Client: What is the target, and where does the binder sit?

Consultant: It is a DUF2795 domain-containing protein from Massilia, possibly just one domain of it. The site combines helical surface with neighboring loops.

Client: Here are the sequences.

Target: MEHSNPIQIQKYLKGVDYPANKAQLIENARRLGADDNVCASLEQLPDDEFDTPAQVSKAFSGPSSDAVDSDEQGARPH

Starting minibinder: PKFDEEEFEKKVQKLIQIPKFFNAAINALTYMYNYIDAIEKGLSKAKQKKYKDKVLGAVDDLKEAKEAAKDDPEIAKNFEELIKIIEDYLNQ

Computed backbone of the complex, before any changes:
């Protein structure tokens, strides 16, 4: 509930250089004062590497709109 | 030259409710956070330029998204106001 806001998650990720991996996100969040709930939520993210901030926030809210699988990652929208 | 974080976040919050605008809005938010933080902390010129370049790319994405939203005046205005906040900060 408290972590459904993608903006709040990004506040804990200020300073992350993308692309970044999950460990870098968690380390940054801890440095900025994230509690265990936030860190556990980051640990549960399905991907281990993230190219953009939006990918992190989307993964945080992904369970609510997961009707479309992500197996079709072969197509690249340039 | 003040950055109204609350107003900026409100405009982003509105856009992230629309899936096709989510990426552009979130990326702009975070890259602005990083740039503002770098300026306020006096980080190296290289770091400031790195974050500024990411903000400039996010502005381009916002302008493209605004064009895609032209048939929805309220959303297009929200994009316009968001872009103006960012560009005003960049030009100070």
């Amino acid at each position: 509930m408290e972590h459904s806001n993608p903006i709040q998650i990004q506040k804990y990720l200020k300073g992350v250089d993308y692309p970044a991996n999950k460990a870098q996100l968690i380390e940054n969040a801890r440095r900025l004062g994230a509690d265990d709930n936030v860190c556990a939520s980051l640990e549960q993210l399905p991907d281990d590497e993230f190219d953009t901030p939006a990918q992190v926030s989307k993964a945080f809210s992904g369970p609510s709109s997961d009707a479309v699988d992500s197996d079709e990652q072969g197509a690249r929208p340039h | 030259p003040k950055f109204d974080e609350e107003e900026f976040e409100k405009k982003v919050q509105k856009l992230i409710q629309i899936p096709k605008f989510f990426n552009a809005a979130i990326n702009a938010l975070t890259y602005m956070y990083n740039y503002i933080d770098a300026i306020e902390k006096g980080l190296s010129k290289a770091k400031q330029k790195k974050y500024k370049d990411k903000v400039l790319g996010a502005v381009d994405d916002l302008k493209e998204a605004k064009e895609a939203a032209k048939d929805d005046p309220e959303i297009a205005k929200n994009f316009e106001e968001l872009i103006k906040i960012i560009e005003d900060y960049l030009n100070q």

How do they meet?

Consultant: The binder's first two helices cover target Pro6, Ile7, Gln10, Pro53 and Ala54, bordered by target Lys11, Lys14 and Lys58. Its third helix reaches the target loop carrying Asp17. All structures and changes in binding here are computed, not measured.

Client: With the start as the running best, what about Gln13Ala/Asp71Val, in the first helix and a loop?

Consultant: The calculation is indifferent. Binder Gln13 rests against target Ile7, which alanine only grazes, so that contact seems dispensable. Position 71 has no lasting contact either way.

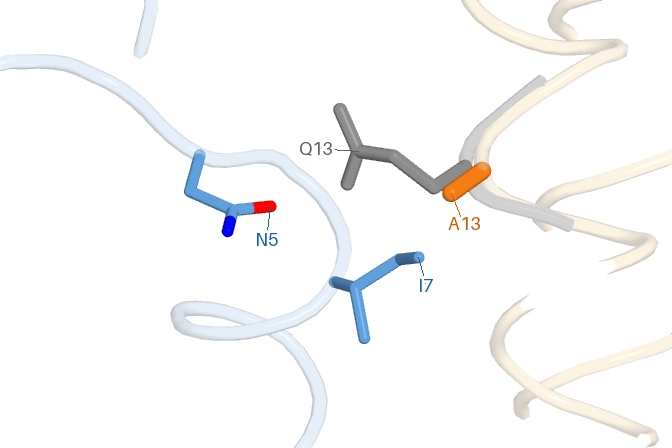
Gln13Ala near target Asn5 and Ile7, with the old side chain gray, the new one orange and target residues blue. The close-ups each come from a single predicted structure, whose polar contacts are dashed; some don't hold up in repeat predictions, and the text doesn't count them.

Client: And Phe22Tyr/Tyr33Phe, in the second helix?

Consultant: Predicted binding is about the same. Tyr22 loses target Ala54 but keeps Pro6, Ser57 and Lys58, adding a hydrogen bond to the Ser57 backbone. Phe33 still lies against target Lys11 and Lys14, apparently needing no hydroxyl.

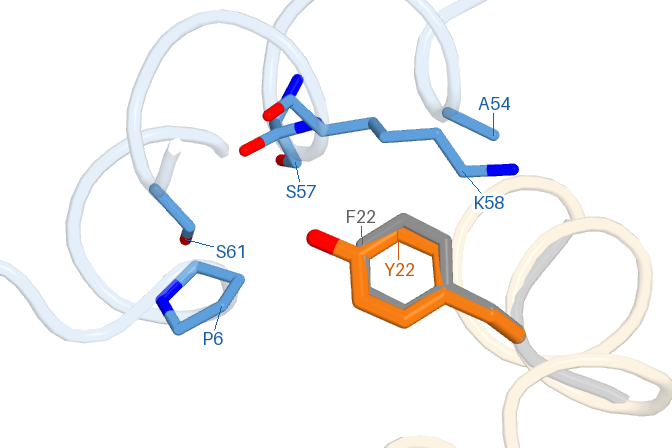
Phe22Tyr near target Pro6, Ser57 and Lys58, with the old binder laid onto the new pose.

Client: How does Glu9Ile/Thr30Val fare?

Consultant: It is neither favored nor disfavored. Ile9 keeps target Ile7 but cannot form glutamate's salt bridge to Lys11. Val30 keeps target Gln10 and Pro53 without threonine's hydrogen bond to Gln10, and binder Ile26 and Leu29 leave Gln10. The contacts don't explain why these losses are tolerated.

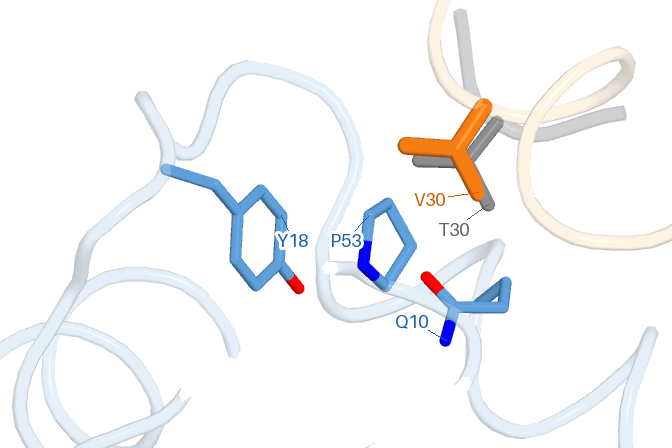
Thr30Val beside target Gln10 and Pro53.

Client: What about Ile16Arg/Ile26Leu?

Consultant: This candidate ties with the running best. Arg16, in the first helix, keeps target Pro6 but loses Ile7. Leu26, central in the second, trades target Pro53 for Ile7, perhaps compensating. Binder Asn27 settles against target Ala54, while Phe22 loses Ala54, Ser57 and Lys58.

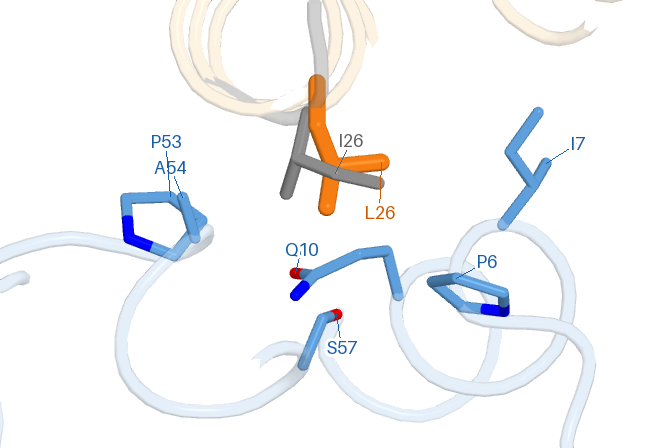
Ile26Leu among target Pro6, Ile7, Gln10 and Pro53.

Client: Glu9Val/Leu29Tyr?

Consultant: The calculation disfavors it. Val9 loses target Ile7 and Lys11, and Tyr29 keeps Ile7 but loses Gln10. Binder Val12 and Gln13 also leave Ile7, and Ile16 leaves Pro6. The larger ring may push the first helix away, though neither substitution is tested alone.

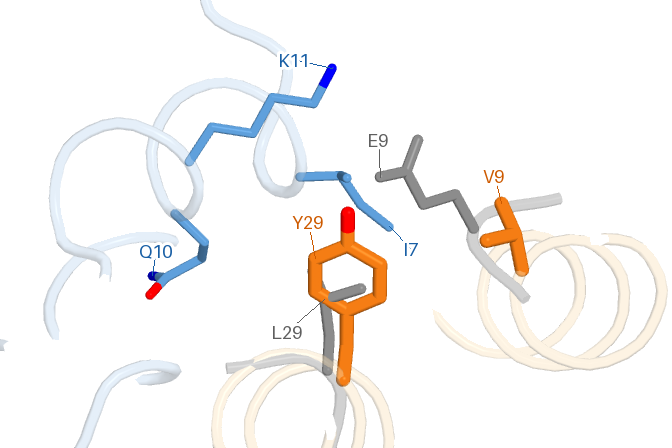
Leu29Tyr/Glu9Val near target Ile7, Gln10 and Lys11.

Client: What happens with Gln13Asp/Tyr33Glu?

Consultant: The prediction hardly moves. Asp13 still meets target Ile7. Glu33 gives up the ring's contacts with target Lys11 and Lys14, merely brushing the latter without a salt bridge, and binder Leu29 loses Gln10. The ring appears optional.

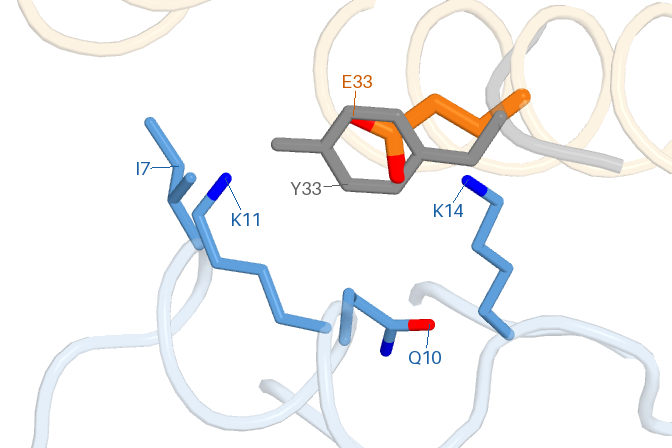
Tyr33Glu near target Lys11 and Lys14.

Client: And Ile26Leu/Tyr31Trp?

Consultant: That pair is disfavored by the calculation. Trp31 meets target Pro53 as tyrosine does, but Leu26 keeps only Pro6. Binder Phe22 loses target Ser57, and Asn34 loses its hydrogen bond to the Val16 backbone. Since Leu26 is tolerated alongside Arg16, tryptophan's bulk may be shifting the helix.

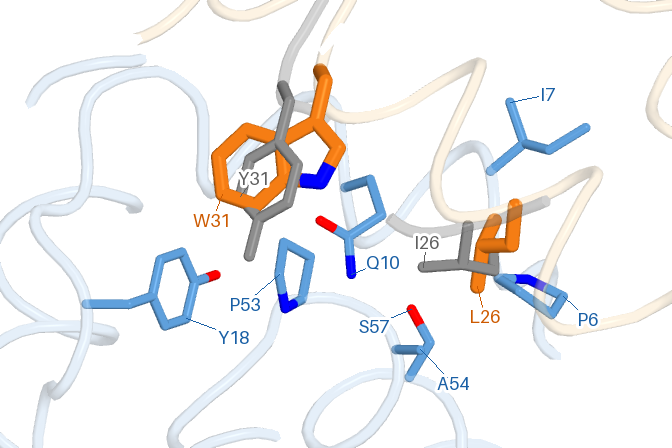
Ile26Leu/Tyr31Trp near target Pro6, Gln10 and Pro53.

Client: How about Ile16Met/Asn23Lys?

Consultant: It falls behind the running best in the calculation. Met16 preserves contact with target Pro6 and Ile7. Lys23, in the second helix, still meets target Ala54 but loses asparagine's hydrogen bond to Lys58, and binder Phe22 leaves Ala54. Repulsion between the lysines is plausible but unproven.

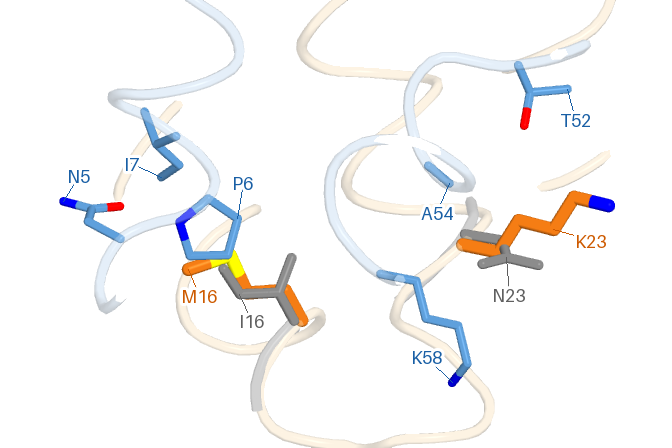
Ile16Met/Asn23Lys near target Pro6, Ile7, Ala54 and Lys58.

Client: Gln13Ser/Asn27Asp?

Consultant: No real change is predicted. Ser13 only skims target Ile7. Asp27, similar in shape to asparagine, preserves the hydrogen bond to the backbone of target Ala54.

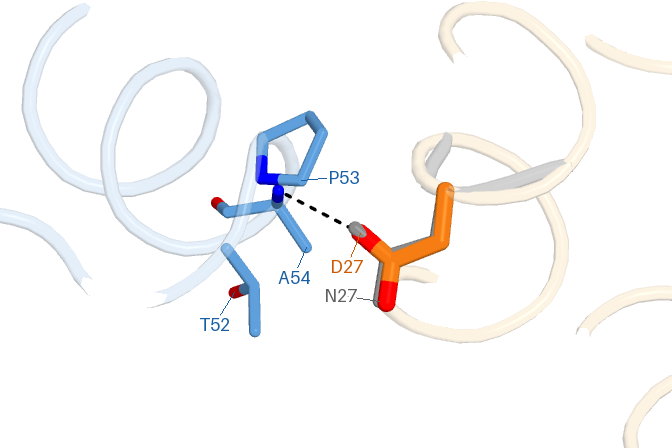
Asn27Asp beside target Thr52, Pro53 and Ala54.

Client: What does Ile26Leu/Tyr33Asn do?

Consultant: It comes out level. Leu26 again exchanges target Pro53 for Ile7. Asn33 loses target Lys11 and scarcely reaches Lys14, which binder Asp37 now contacts, while Leu29 leaves Gln10. Leucine seems a workable stand-in at 26.

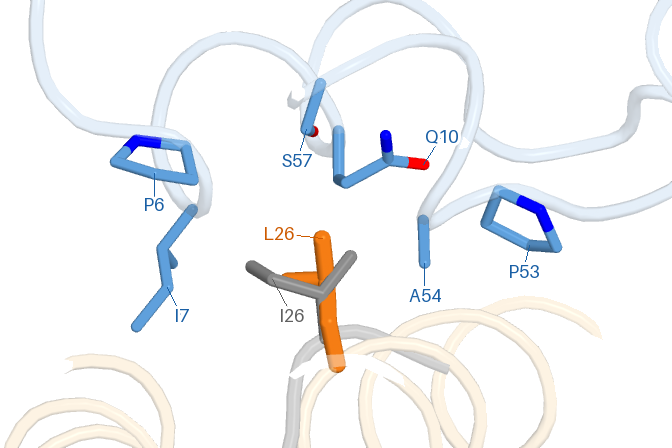
Ile26Leu among target Pro6, Ile7, Gln10 and Ala54.

Client: And Ile26Ser/Leu29Val?

Consultant: This candidate is disfavored. Ser26 retains only target Ala54, and Val29 only Ile7. Binder Ile16 loses Ile7 and Phe22 loses Ala54. Shrinking both side chains probably leaves the hydrophobic center underfilled, despite binder Glu5 gaining a salt bridge to target Lys11 and Asp37 reaching Lys14.

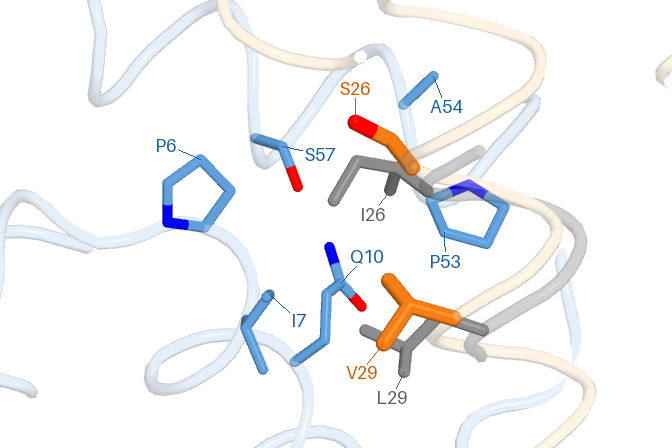
Ile26Ser/Leu29Val near target Pro6, Ile7, Gln10 and Ala54.

Client: What about Glu9Asp/Tyr51His, in the first and third helices?

Consultant: The calculation has no preference. The shorter Asp9 loses target Ile7 but keeps the salt bridge to Lys11, which binder Glu5 joins. His51 loses tyrosine's hydrogen bond to target Asp17, at little apparent cost.

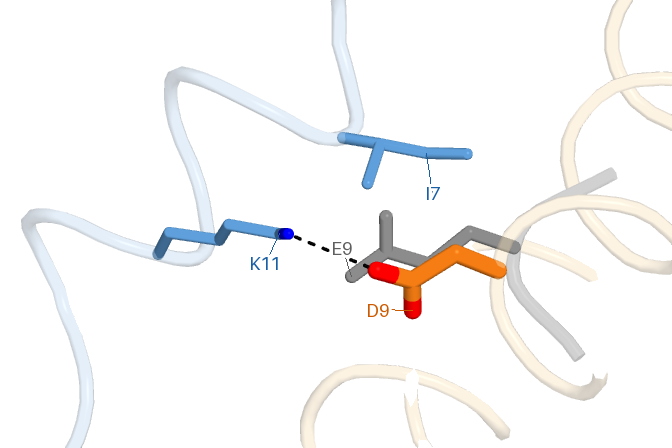
Glu9Asp near target Ile7 and Lys11.

Client: Phe22Trp/Asn27Lys?

Consultant: These are disfavored together. Trp22 trades target Ala54 for Gly62 and Pro63, while Lys27 loses the Ala54 backbone hydrogen bond. Binder Asn23 leaves Ala54, and Ile26 leaves Gln10 and Pro53. New contacts at the rim, including binder Glu5's salt bridge to target Lys11, apparently cannot repay a loosened center.

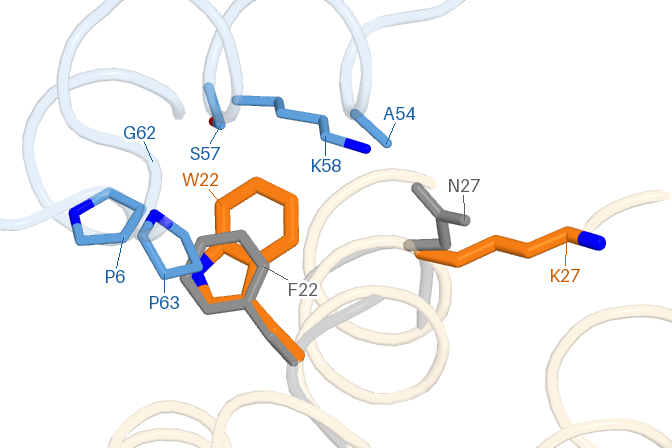
Phe22Trp/Asn27Lys near target Ala54, Gly62 and Pro63, with the old binder laid onto the new pose.

Client: How does Tyr51Ala/Lys54Arg fare, in the third helix?

Consultant: It is a draw in the calculation. Ala51 cannot reach target Asp17. Binder Lys54 only brushes target Tyr18, whereas the longer arginine hydrogen-bonds to its backbone, possibly offsetting that loss.

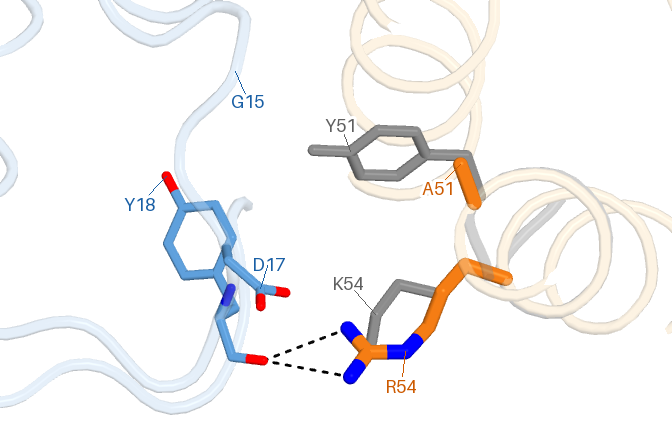
Lys54Arg/Tyr51Ala beside target Gly15, Asp17 and Tyr18.

Client: And Phe22Asn/Tyr51Gln?

Consultant: Predicted binding is essentially unchanged. Asn22 gives up all the ring's target contacts, and Gln51 hardly reaches target Asp17. Binder Asn23 loses its hydrogen bond to Lys58, and Leu29 leaves Gln10. The contacts don't account for this tolerance.

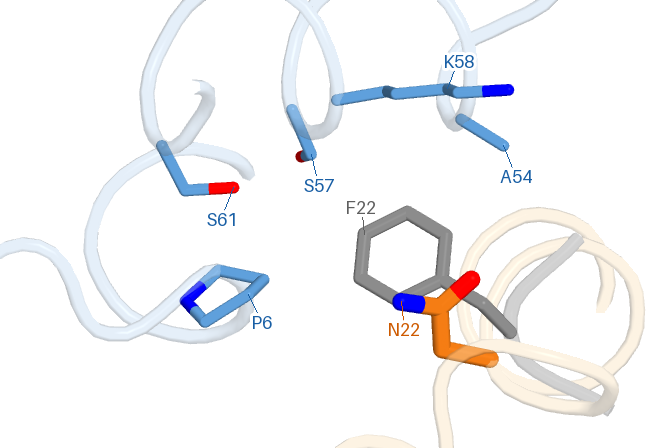
Phe22Asn near target Pro6, Ala54, Ser57 and Lys58.

Client: What about Phe22Ala/Tyr51Arg?

Consultant: Neither it nor the running best is favored. Ala22 loses the ring's contacts, while Arg51 forms a salt bridge with target Asp17 and a hydrogen bond to the Gly15 backbone. Binder Lys50 loses its bridge to Asp17, Asn23 its bond to Lys58, and Glu9 its contact with Ile7. Gains and losses may cancel.

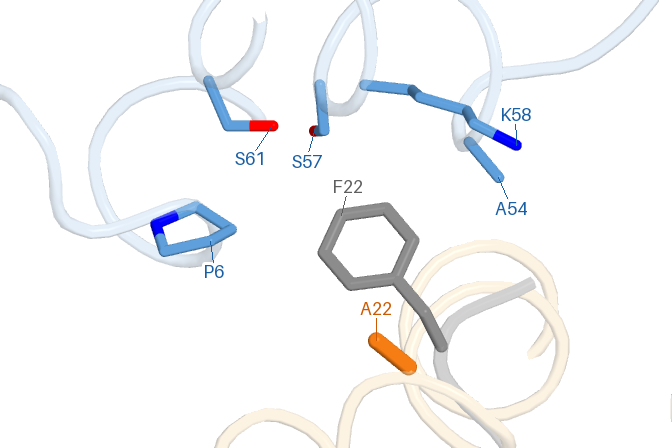
Phe22Ala near target Pro6, Ala54, Ser57 and Lys58.

Client: Pro1Ser/Tyr51Arg?

Consultant: The calculation favors it, making it the running best. Position 1, at the binder's tip, stays clear of the target. Arg51 again replaces tyrosine's hydrogen bond to target Asp17 with a salt bridge and bonds to the Gly15 backbone, though binder Lys50 loses Asp17 and Leu29 loses Gln10. Arginine's long, positive side chain suits this acidic loop and probably drives the gain, with Phe22 now intact, but Ser1 may contribute.

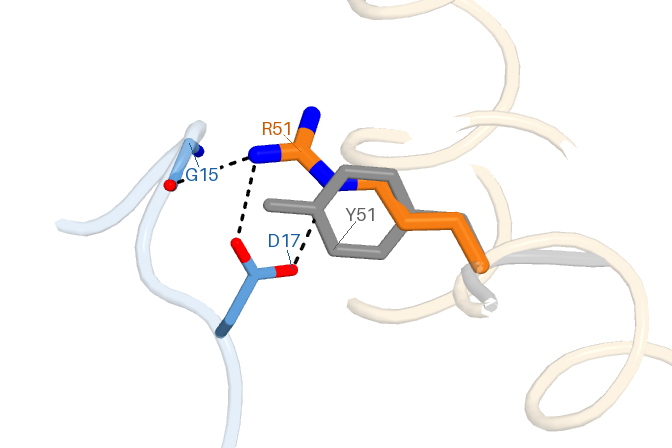
Tyr51Arg beside target Gly15 and Asp17, with the old binder laid onto the new pose.

Client: On that background, what about Ile18Val/Thr30Ser?

Consultant: It is favored by the calculation and becomes the running best. Position 18, in a binder loop, has no lasting target contact before or after. Ser30 keeps the hydrogen bond to target Gln10 and the contact with Pro53, but no longer presses against Gln10. Binder Leu29 regains Gln10 and Ile26 reaches Ser57. Removing a methyl may let the helix settle, although Val18 could help indirectly.

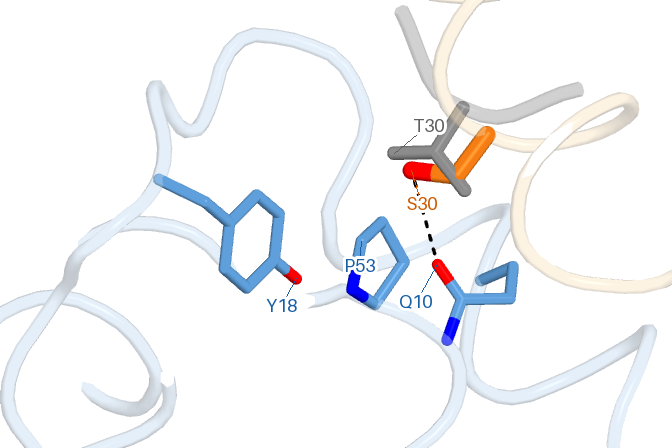
Thr30Ser beside target Gln10, Tyr18 and Pro53.

Client: And Glu9His/Ile26Met?

Consultant: The calculation strongly disfavors it. His9 loses the salt bridge to target Lys11 and only grazes Ile7. Met26 keeps target Pro6, Ala54 and Ser57 but loses Gln10 and Pro53. Binder Glu5 loses a salt bridge to Lys14 and Ile16 leaves Pro6, though Asp37 reaches Lys14. Unbranched methionine may fit the center poorly, but the blame cannot be divided.

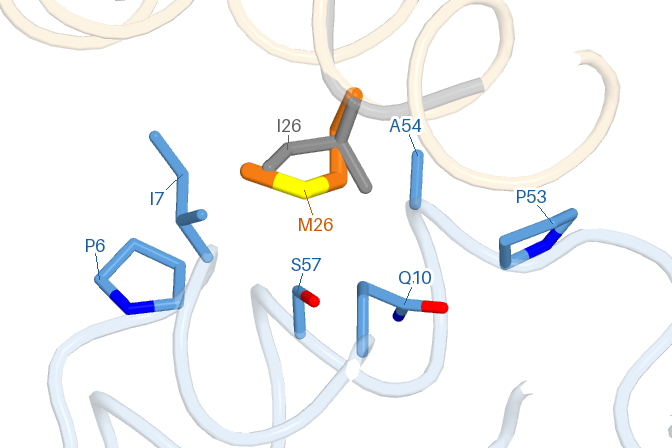
Ile26Met among target Pro6, Gln10, Pro53 and Ala54.

Client: Which design is best overall?

Consultant: The one carrying Pro1Ser/Ile18Val/Thr30Ser/Tyr51Arg. It is strongly favored over the start, with a confidently predicted interface.

Final design: SKFDEEEFEKKVQKLIQVPKFFNAAINALSYMYNYIDAIEKGLSKAKQKKRKDKVLGAVDDLKEAKEAAKDDPEIAKNFEELIKIIEDYLNQ

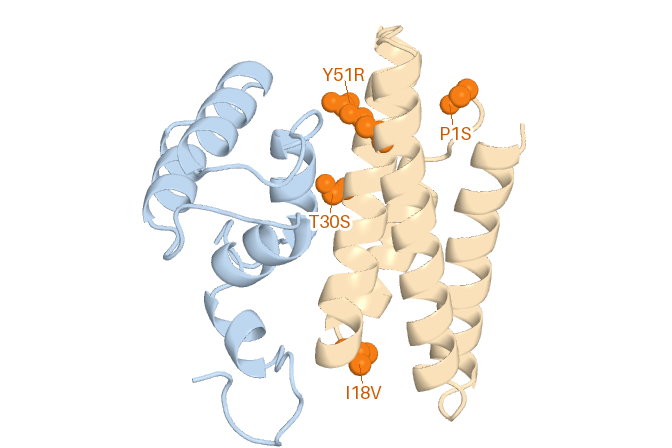
The whole final complex, with the target pale blue, the binder pale orange and side chains that differ from the start as orange spheres.

Client: So what does this target want from a binder?

Consultant: The predictions favor a snug hydrophobic center over target Pro6, Ile7, Gln10 and Pro53: isoleucine at binder 26, where leucine is sometimes tolerated, and Leu29, flanked by Ile16 and Tyr31. Around it they favor compact polar residues: Ser30 for target Gln10, asparagine or aspartate at 27 for the Ala54 backbone, and Asn34 for the Gly15 and Val16 backbone. At the edges, the preferred design sets binder Arg51 and Lys47 against target Asp17, and binder Glu5 and Glu9 against target Lys14 and Lys11. Binder positions 13 and 33 are forgiving, and 22 accepts several replacements.

Every candidate pairs substitutions, so the warnings are inferences. The predictions argue against shrinking 26 and 29 together, bulkier rings at 29 or 31, lysine at 23 or 27, and methionine at 26 combined with histidine at 9.